# Shaping a nanobody against a SirA family protein

The target is a bacterial SirA family protein: MSETFPEHWEFDDEFDGGEETCGRVIINLYTYLKPMPPGYRILLISKDPAAPYEFPAWCRMTGNALLDMSHPYYLVEYKPQLKKE

The starting nanobody, numbered sequentially along its chain, is: QVQLVETGGGLVQAGGSLRLSCAASGNISYIHADGWFRQAPGKQRELVAAIFSDGGTNYADSVKGRFTISRDNTKGSVYLQMNSLKPEDTAVYYCAALILSKSDELEFYWGRGTQVTVSS

The two are predicted to dock like this:
Amino acid sequence: MSETFPEHWEFDDEFDGGEETCGRVIINLYTYLKPMPPGYRILLISKDPAAPYEFPAWCRMTGNALLDMSHPYYLVEYKPQLKKE
Amino acid sequence: QVQLVETGGGLVQAGGSLRLSCAASGNISYIHADGWFRQAPGKQRELVAAIFSDGGTNYADSVKGRFTISRDNTKGSVYLQMNSLKPEDTAVYYCAALILSKSDELEFYWGRGTQVTVSS
Repeated sequence: MSETFPEHWEFDDEFDGGEETCGRVIINLYTYLKPMPPGYRILLISKDPAAPYEFPAWCRMTGNALLDMSHPYYLVEYKPQLKKE
Repeated sequence: QVQLVETGGGLVQAGGSLRLSCAASGNISYIHADGWFRQAPGKQRELVAAIFSDGGTNYADSVKGRFTISRDNTKGSVYLQMNSLKPEDTAVYYCAALILSKSDELEFYWGRGTQVTVSS
């Protein structure tokens, strides 16, 4: 399954959402990324048909970069910009 | 099922203030994130501000220091306080929320938008 993503993608880690809904993947990924260094790249895998629409919006809200996508694969770069006051 | 309704838009002079409100209703289990986007005529919809369930916030550079997003957990409402308004802030402002329904579906929901017009 991972063998069908674009060969030129470079990433540090994989986050396989499998058959989980996009919402569950997003919530888990939000927590998973918190300890990671800025610039950490993750290959996100989600088979949910909503993923092509929902992951880009989530990336805009967090400030994470969606570098490329080819469903079910999404290349995300962590850019921790959220502030707590 | 889930509905977002914006209020608080209107016409205001440059340098003035407005407060936008967004009320979410329906079959809601958990709200992961709320945000405000805006779209001026002929432009793409852009993020203005976001607030996450853990309190984390993100702002567009163009509004930092002037706009504040907040959440009232008692009322389940999200607010955008807009100070020192400029004519370039003129746009339709949309509330967005990433909501987990009681049917265990996480989706983005969008309001119909509220017009903000800042005159010089």

Every structure and binding outcome here is a computed prediction, and none comes from an assay.

## CDR1, CDR2 and their neighbours

What is the predicted effect on binding of changing the nanobody's H to Y at position 32? Negative. In CDR1, histidine rests against the target's I27 and Y30, while tyrosine keeps only I27. The binder's T57 also loses a hydrogen bond to the backbone of target K83. The starting design remains the parent sequence.

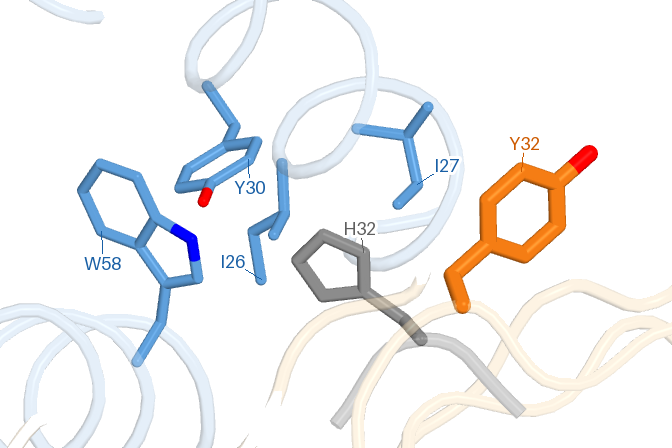
H to Y at position 32 near target I26, I27, Y30 and W58, with the old side chain gray, the new one orange and the target's residues blue. The close-ups each come from a single predicted structure, whose polar contacts are dashed; a bond that most other predictions lack is treated as absent in the text.

Would F to Y at position 52 and N to F at 58 tighten or loosen the modelled grip? Loosen it sharply, leaving no reliable pose. In CDR2, F52 nestles among the target's Y30, M61, T62 and L82, and N58 hydrogen-bonds to the backbone of target M61. Burying a hydroxyl or losing that bond could each be costly.

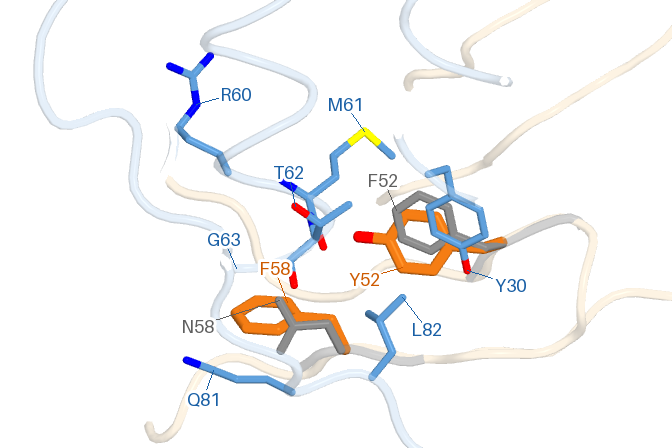
F to Y at 52 and N to F at 58, laid onto the parent's pose near target Y30, M61, T62 and L82.

What do D to G at position 34, G to A at 56 and L to Y at 100 do to predicted binding? They weaken it. Positions 34 and 100 only graze the target before and after, and the new A56 settles against target L82. These contacts do not explain the loss.

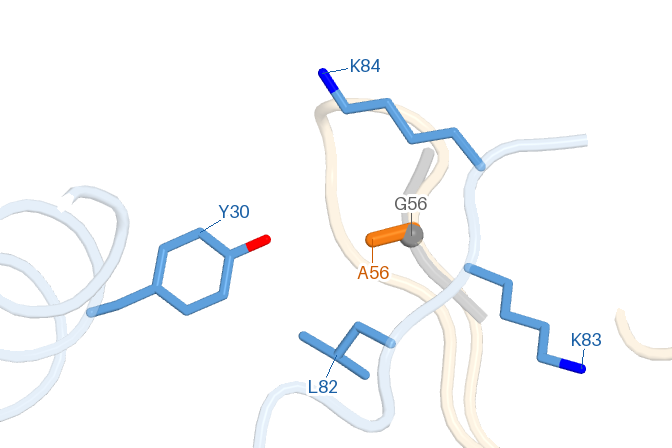
G to A at 56 beside target Y30, L82, K83 and K84.

Is a variant with D to E at position 34, D to N at 54 and E to R at 107 predicted to at least match the parent sequence? No, it falls short. The binder's D54 hydrogen-bonds to target Y30 and forms a salt bridge with target K34, and neutral asparagine keeps neither. That may outweigh the new bridge from R107 to target E54. Position 34 stays marginal.

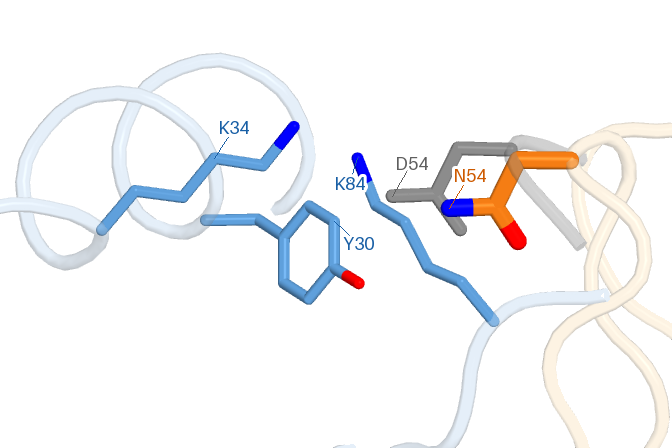
D to N at 54 beside target Y30, K34 and K84.

What is the computed effect of D to S at position 54, G to A at 56 and F to P at 108? Strongly negative, with no dependable pose. Serine removes the charge facing target K34, and proline replaces a CDR3 ring lying against the target's E54, W58 and M61. Proline may also distort the loop, but the changes cannot be judged separately.

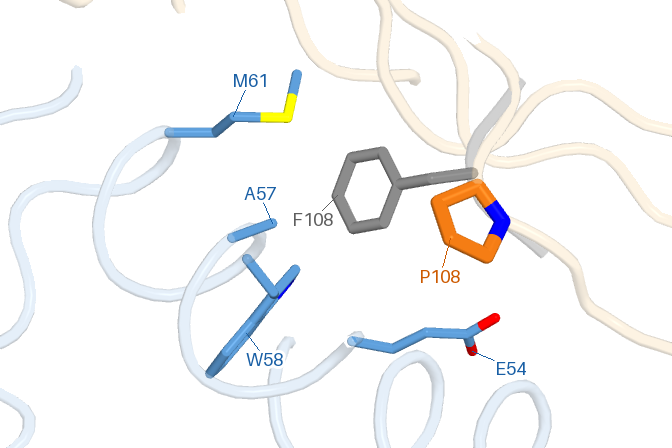
F to P at 108, laid onto the parent's pose near target E54, A57, W58 and M61.

Would H to Y at position 32, S to F at 53 and T to I at 57 tighten or loosen the predicted grip? Tighten it, and this variant becomes the parent sequence. F53 reaches target Y30, where serine had no steady contact. I57 gives up one hydrogen bond to target K83 but keeps the backbone pairing and leans on target E85. Y32 again touches only target I27 and was unfavorable alone, so the CDR2 changes probably supply the gain.

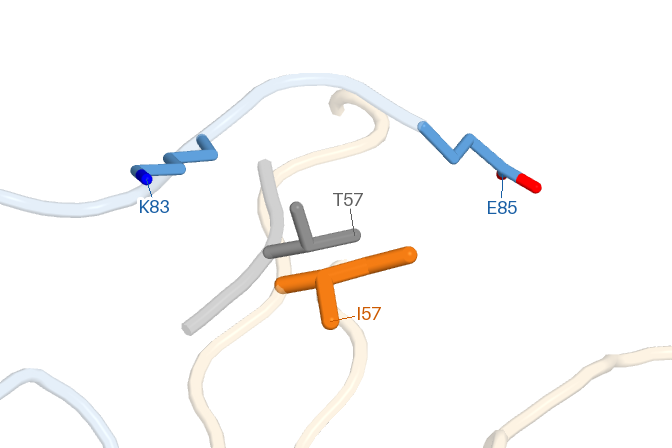
T to I at 57 beside target K83 and E85.

## Around the target's W58 and M61

What do I to P at position 51 and F to Y at 108 do to modelled binding? They weaken it greatly, and no trustworthy pose emerges. I51 has no steady target contact, but proline could disrupt the strand leading into CDR2. Tyrosine also adds a hydroxyl to a ring lying among the target's I26, E54, W58 and M61. Either could be responsible.

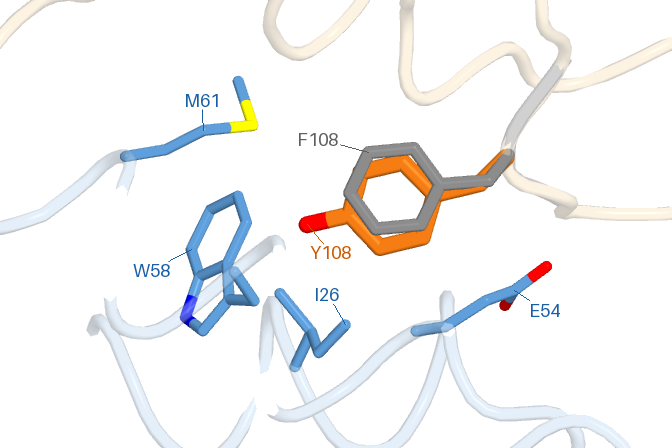
F to Y at 108, laid onto the parent's pose near target I26, E54, W58 and M61.

Is F to E at position 108 predicted to do at least as well as the parent sequence? Yes, it surpasses it and is carried forward. Glutamate leaves the ring's former site, touches target A57 and forms a salt bridge with target R60. The pose shifts: the binder's L47 and F52 lose contact with target M61, while its Y32 gains hydrogen bonds to target W58 and the backbone of I26. This lone change seems to help through both charge pairing and a reseated interface.

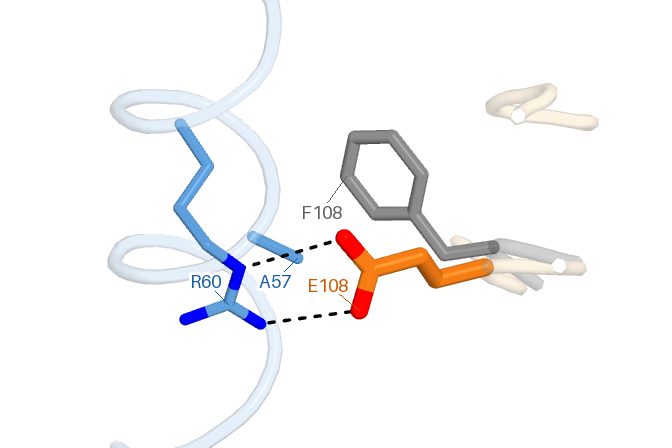
F to E at 108 beside target A57 and R60, with the old binder laid onto the new pose.

What is the predicted effect of A to I at position 33 and F to L at 52? Negative. I33 extends alanine's contact with target M61 to T62, while L52 keeps target Y30 and Q81 but loses T62. Despite added contacts in CDR3, leucine may fill this site less well than a flat ring, or isoleucine may crowd it.

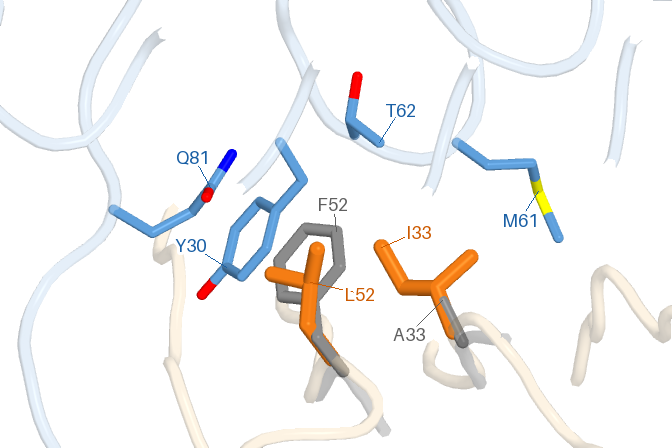
F to L at 52 and A to I at 33 near target Y30, M61, T62 and Q81.

Would Y to F at position 32, F to L at 52 and L to I at 98 tighten or loosen the computed grip? Loosen it badly, leaving no credible pose. Phenylalanine lacks the hydroxyl that hydrogen-bonds to target I26 and W58, a plausible cause. However, the ring at 52 goes too, and branching at 98 alters a side chain touching target A57 and M61.

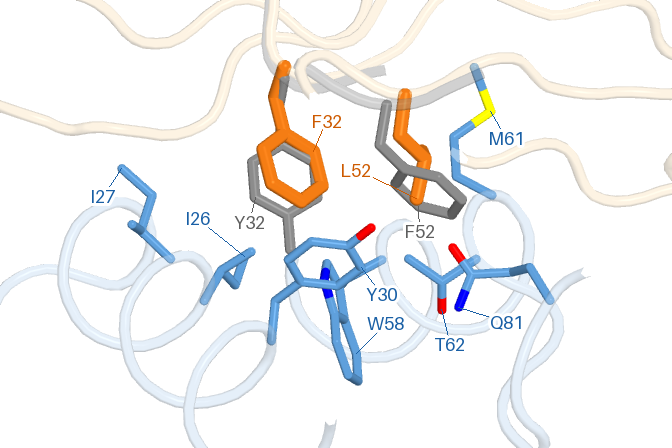
Y to F at 32 and F to L at 52 near target I26, I27, Y30, W58 and T62.

## CDR3 and the helix starting at the target's C22

What do D to G at position 104 and E to R at 105 do to predicted binding? They strengthen it, giving a new parent sequence. G104 sacrifices a salt bridge to target R24 and a hydrogen bond to T21, but keeps the backbone bond to target G23. At 105, a glutamate that only brushed target E54 becomes an arginine bridging to target D48 and E54. Matching that acidic patch is the likely benefit.

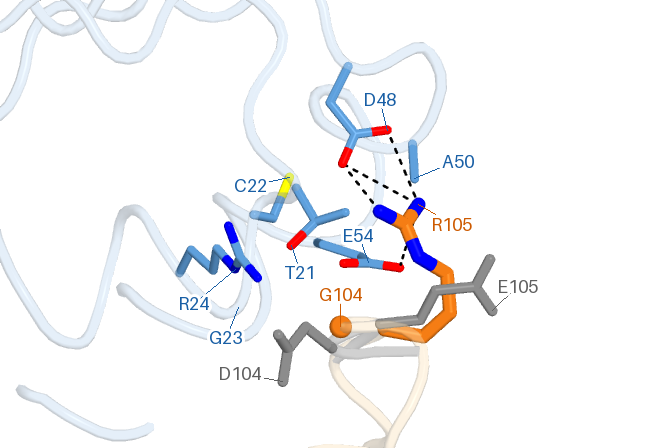
D to G at 104 and E to R at 105 near target T21, G23, R24, D48 and E54.

Is a variant with G to T at position 56, N to F at 58 and G to L at 104 expected to equal the parent sequence or better it? No, it falls short. L104 gains a backbone hydrogen bond to target T21 and rests on G23 and R24, while T56 remains peripheral. F58 merely skims target L82 and loses asparagine's hydrogen bond to the backbone of target T62, which may be the greater cost.

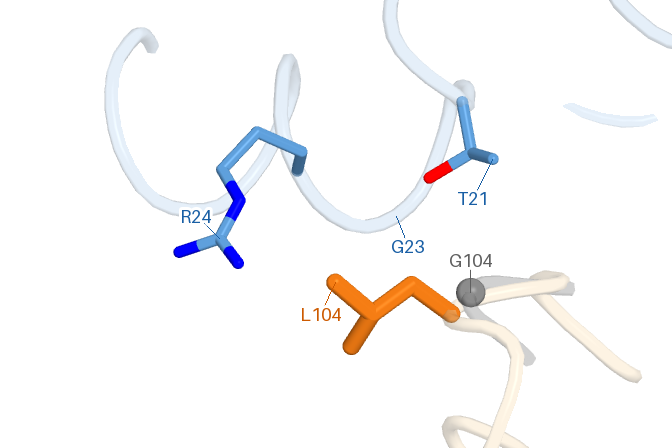
G to L at 104 beside target T21, G23 and R24.

What is the modelled effect of A to G at position 96 and L to I at 100? Positive, and both are kept. I100 adds target I26 to leucine's contacts with G23 and I27, suggesting a better fit against this helix. G96, like alanine, hardly meets target M61, but may make room, since the binder's E108 and W110 now reach that methionine as its A33 lets go.

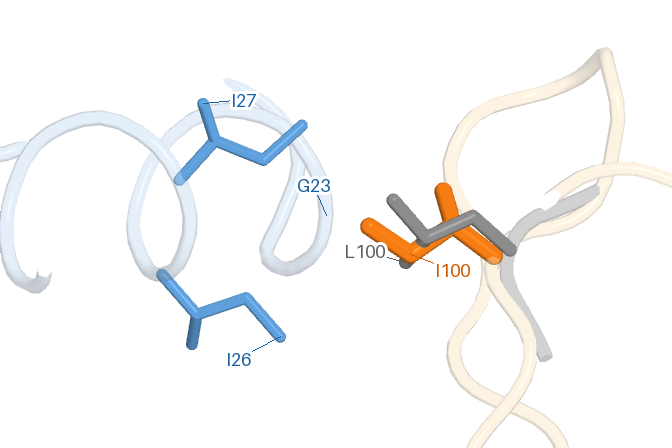
L to I at 100 beside target G23, I26 and I27.

Would D to W at position 54, L to Y at 98 and I to M at 100 tighten or loosen the predicted grip? Loosen it severely, with no convincing pose. Tryptophan removes the charge paired with target K34. Tyrosine may be too bulky where leucine meets target W58 and M61, and methionine replaces the branched fit against target I26 and I27. The blame cannot be divided.

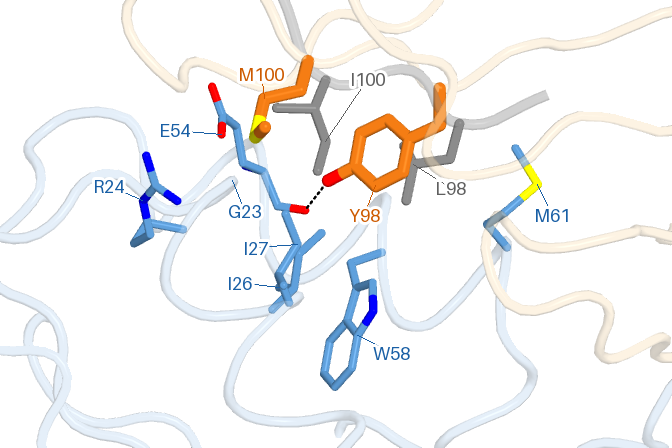
L to Y at 98 and I to M at 100 near target G23, I26, I27, W58 and M61.

## CDR1 and the edges of the interface

What do Y to S at position 30 and I to T at 99 do to computed binding? Nothing notable; it holds about steady, and the parent sequence stays. The binder's Y30 only grazes target I27, and S30, I99 and T99 have no lasting target contact. The binder's Y32 loses touch with target I27 at little apparent cost.

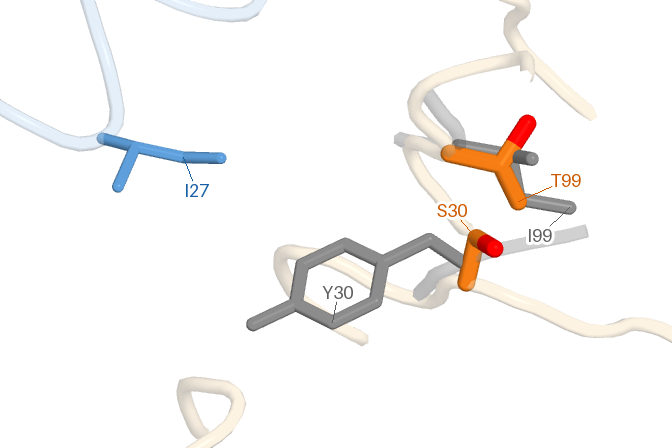
Y to S at 30 and I to T at 99, with target I27.

Is a variant with A to V at position 33, D to T at 34 and Y to D at 59 predicted to hold its own against the parent sequence? Yes, it surpasses it and takes its place. V33 restores contact with target M61, and D59 forms a salt bridge with target K83 where tyrosine had no steady partner. Position 34 stays off the target. The binder's I51 and I57 also gain contacts with target E85 and K83, so the gain may be shared between the hydrophobic centre and the target's tail.

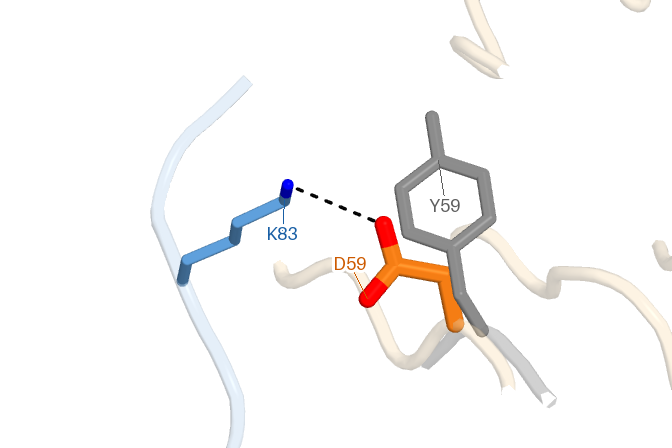
Y to D at 59 beside target K83.

What is the predicted effect of Y to D at position 32 and G to N at 96? Strongly negative. Aspartate scarcely reaches the target's I26, I27 and W58, losing tyrosine's packing and hydrogen bonds and placing a charge near hydrophobic side chains. That probably dominates, although N96, now pressed against target M61, may contribute.

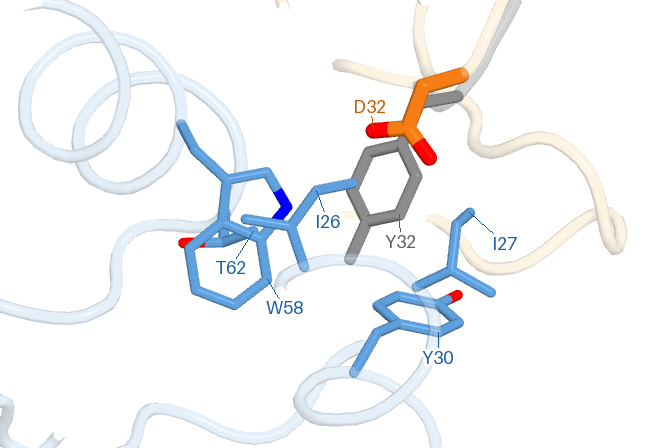
Y to D at 32 near target I26, I27, Y30, W58 and T62.

## What the target wants

The best design is the variant that introduces V33, T34 and D59. It also carries Y32, F53, I57, G96, I100, G104, R105 and E108, and is predicted to bind far better than the start, with a confidently modelled interface.

Its sequence is: QVQLVETGGGLVQAGGSLRLSCAASGNISYIYVTGWFRQAPGKQRELVAAIFFDGGINDADSVKGRFTISRDNTKGSVYLQMNSLKPEDTAVYYCGALIISKSGRLEEYWGRGTQVTVSS

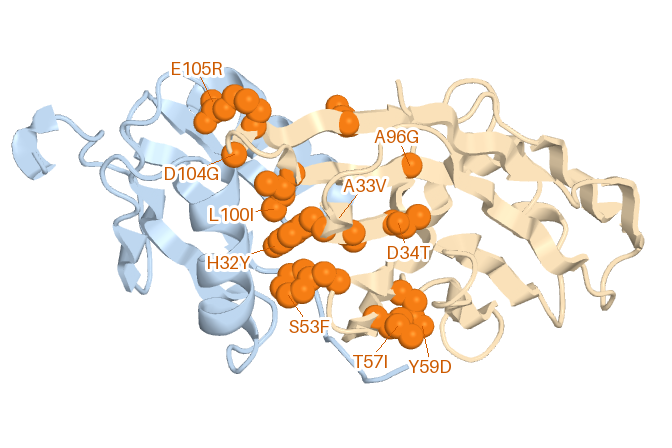
The final complex, with the target pale blue, the binder pale orange and side chains that differ from the start as orange spheres.

The predictions favor a close hydrophobic fit over the target's I26, I27, W58 and M61, supplied by the binder's V33, L98 and I100. Tyrosine at 32 adds packing and hydrogen bonds there, though those bonds appear only with glutamate at 108. Aromatic rings at 52 and 53 cover target Y30, while I57 and N58 hold the backbone of target K83 and T62.

Around that centre, they favor complementary charges: acids at binder positions 54, 59 and 108 for target K34, K83 and R60, and arginine at 105 for target D48 and E54. Binder positions 30 and 99 appear tolerant.

Judging from variants with several changes at once, the predictions argue against removing the acid at 54, replacing F52 or N58, losing Y32 once it is hydrogen-bonded, and putting proline at 51 or 108.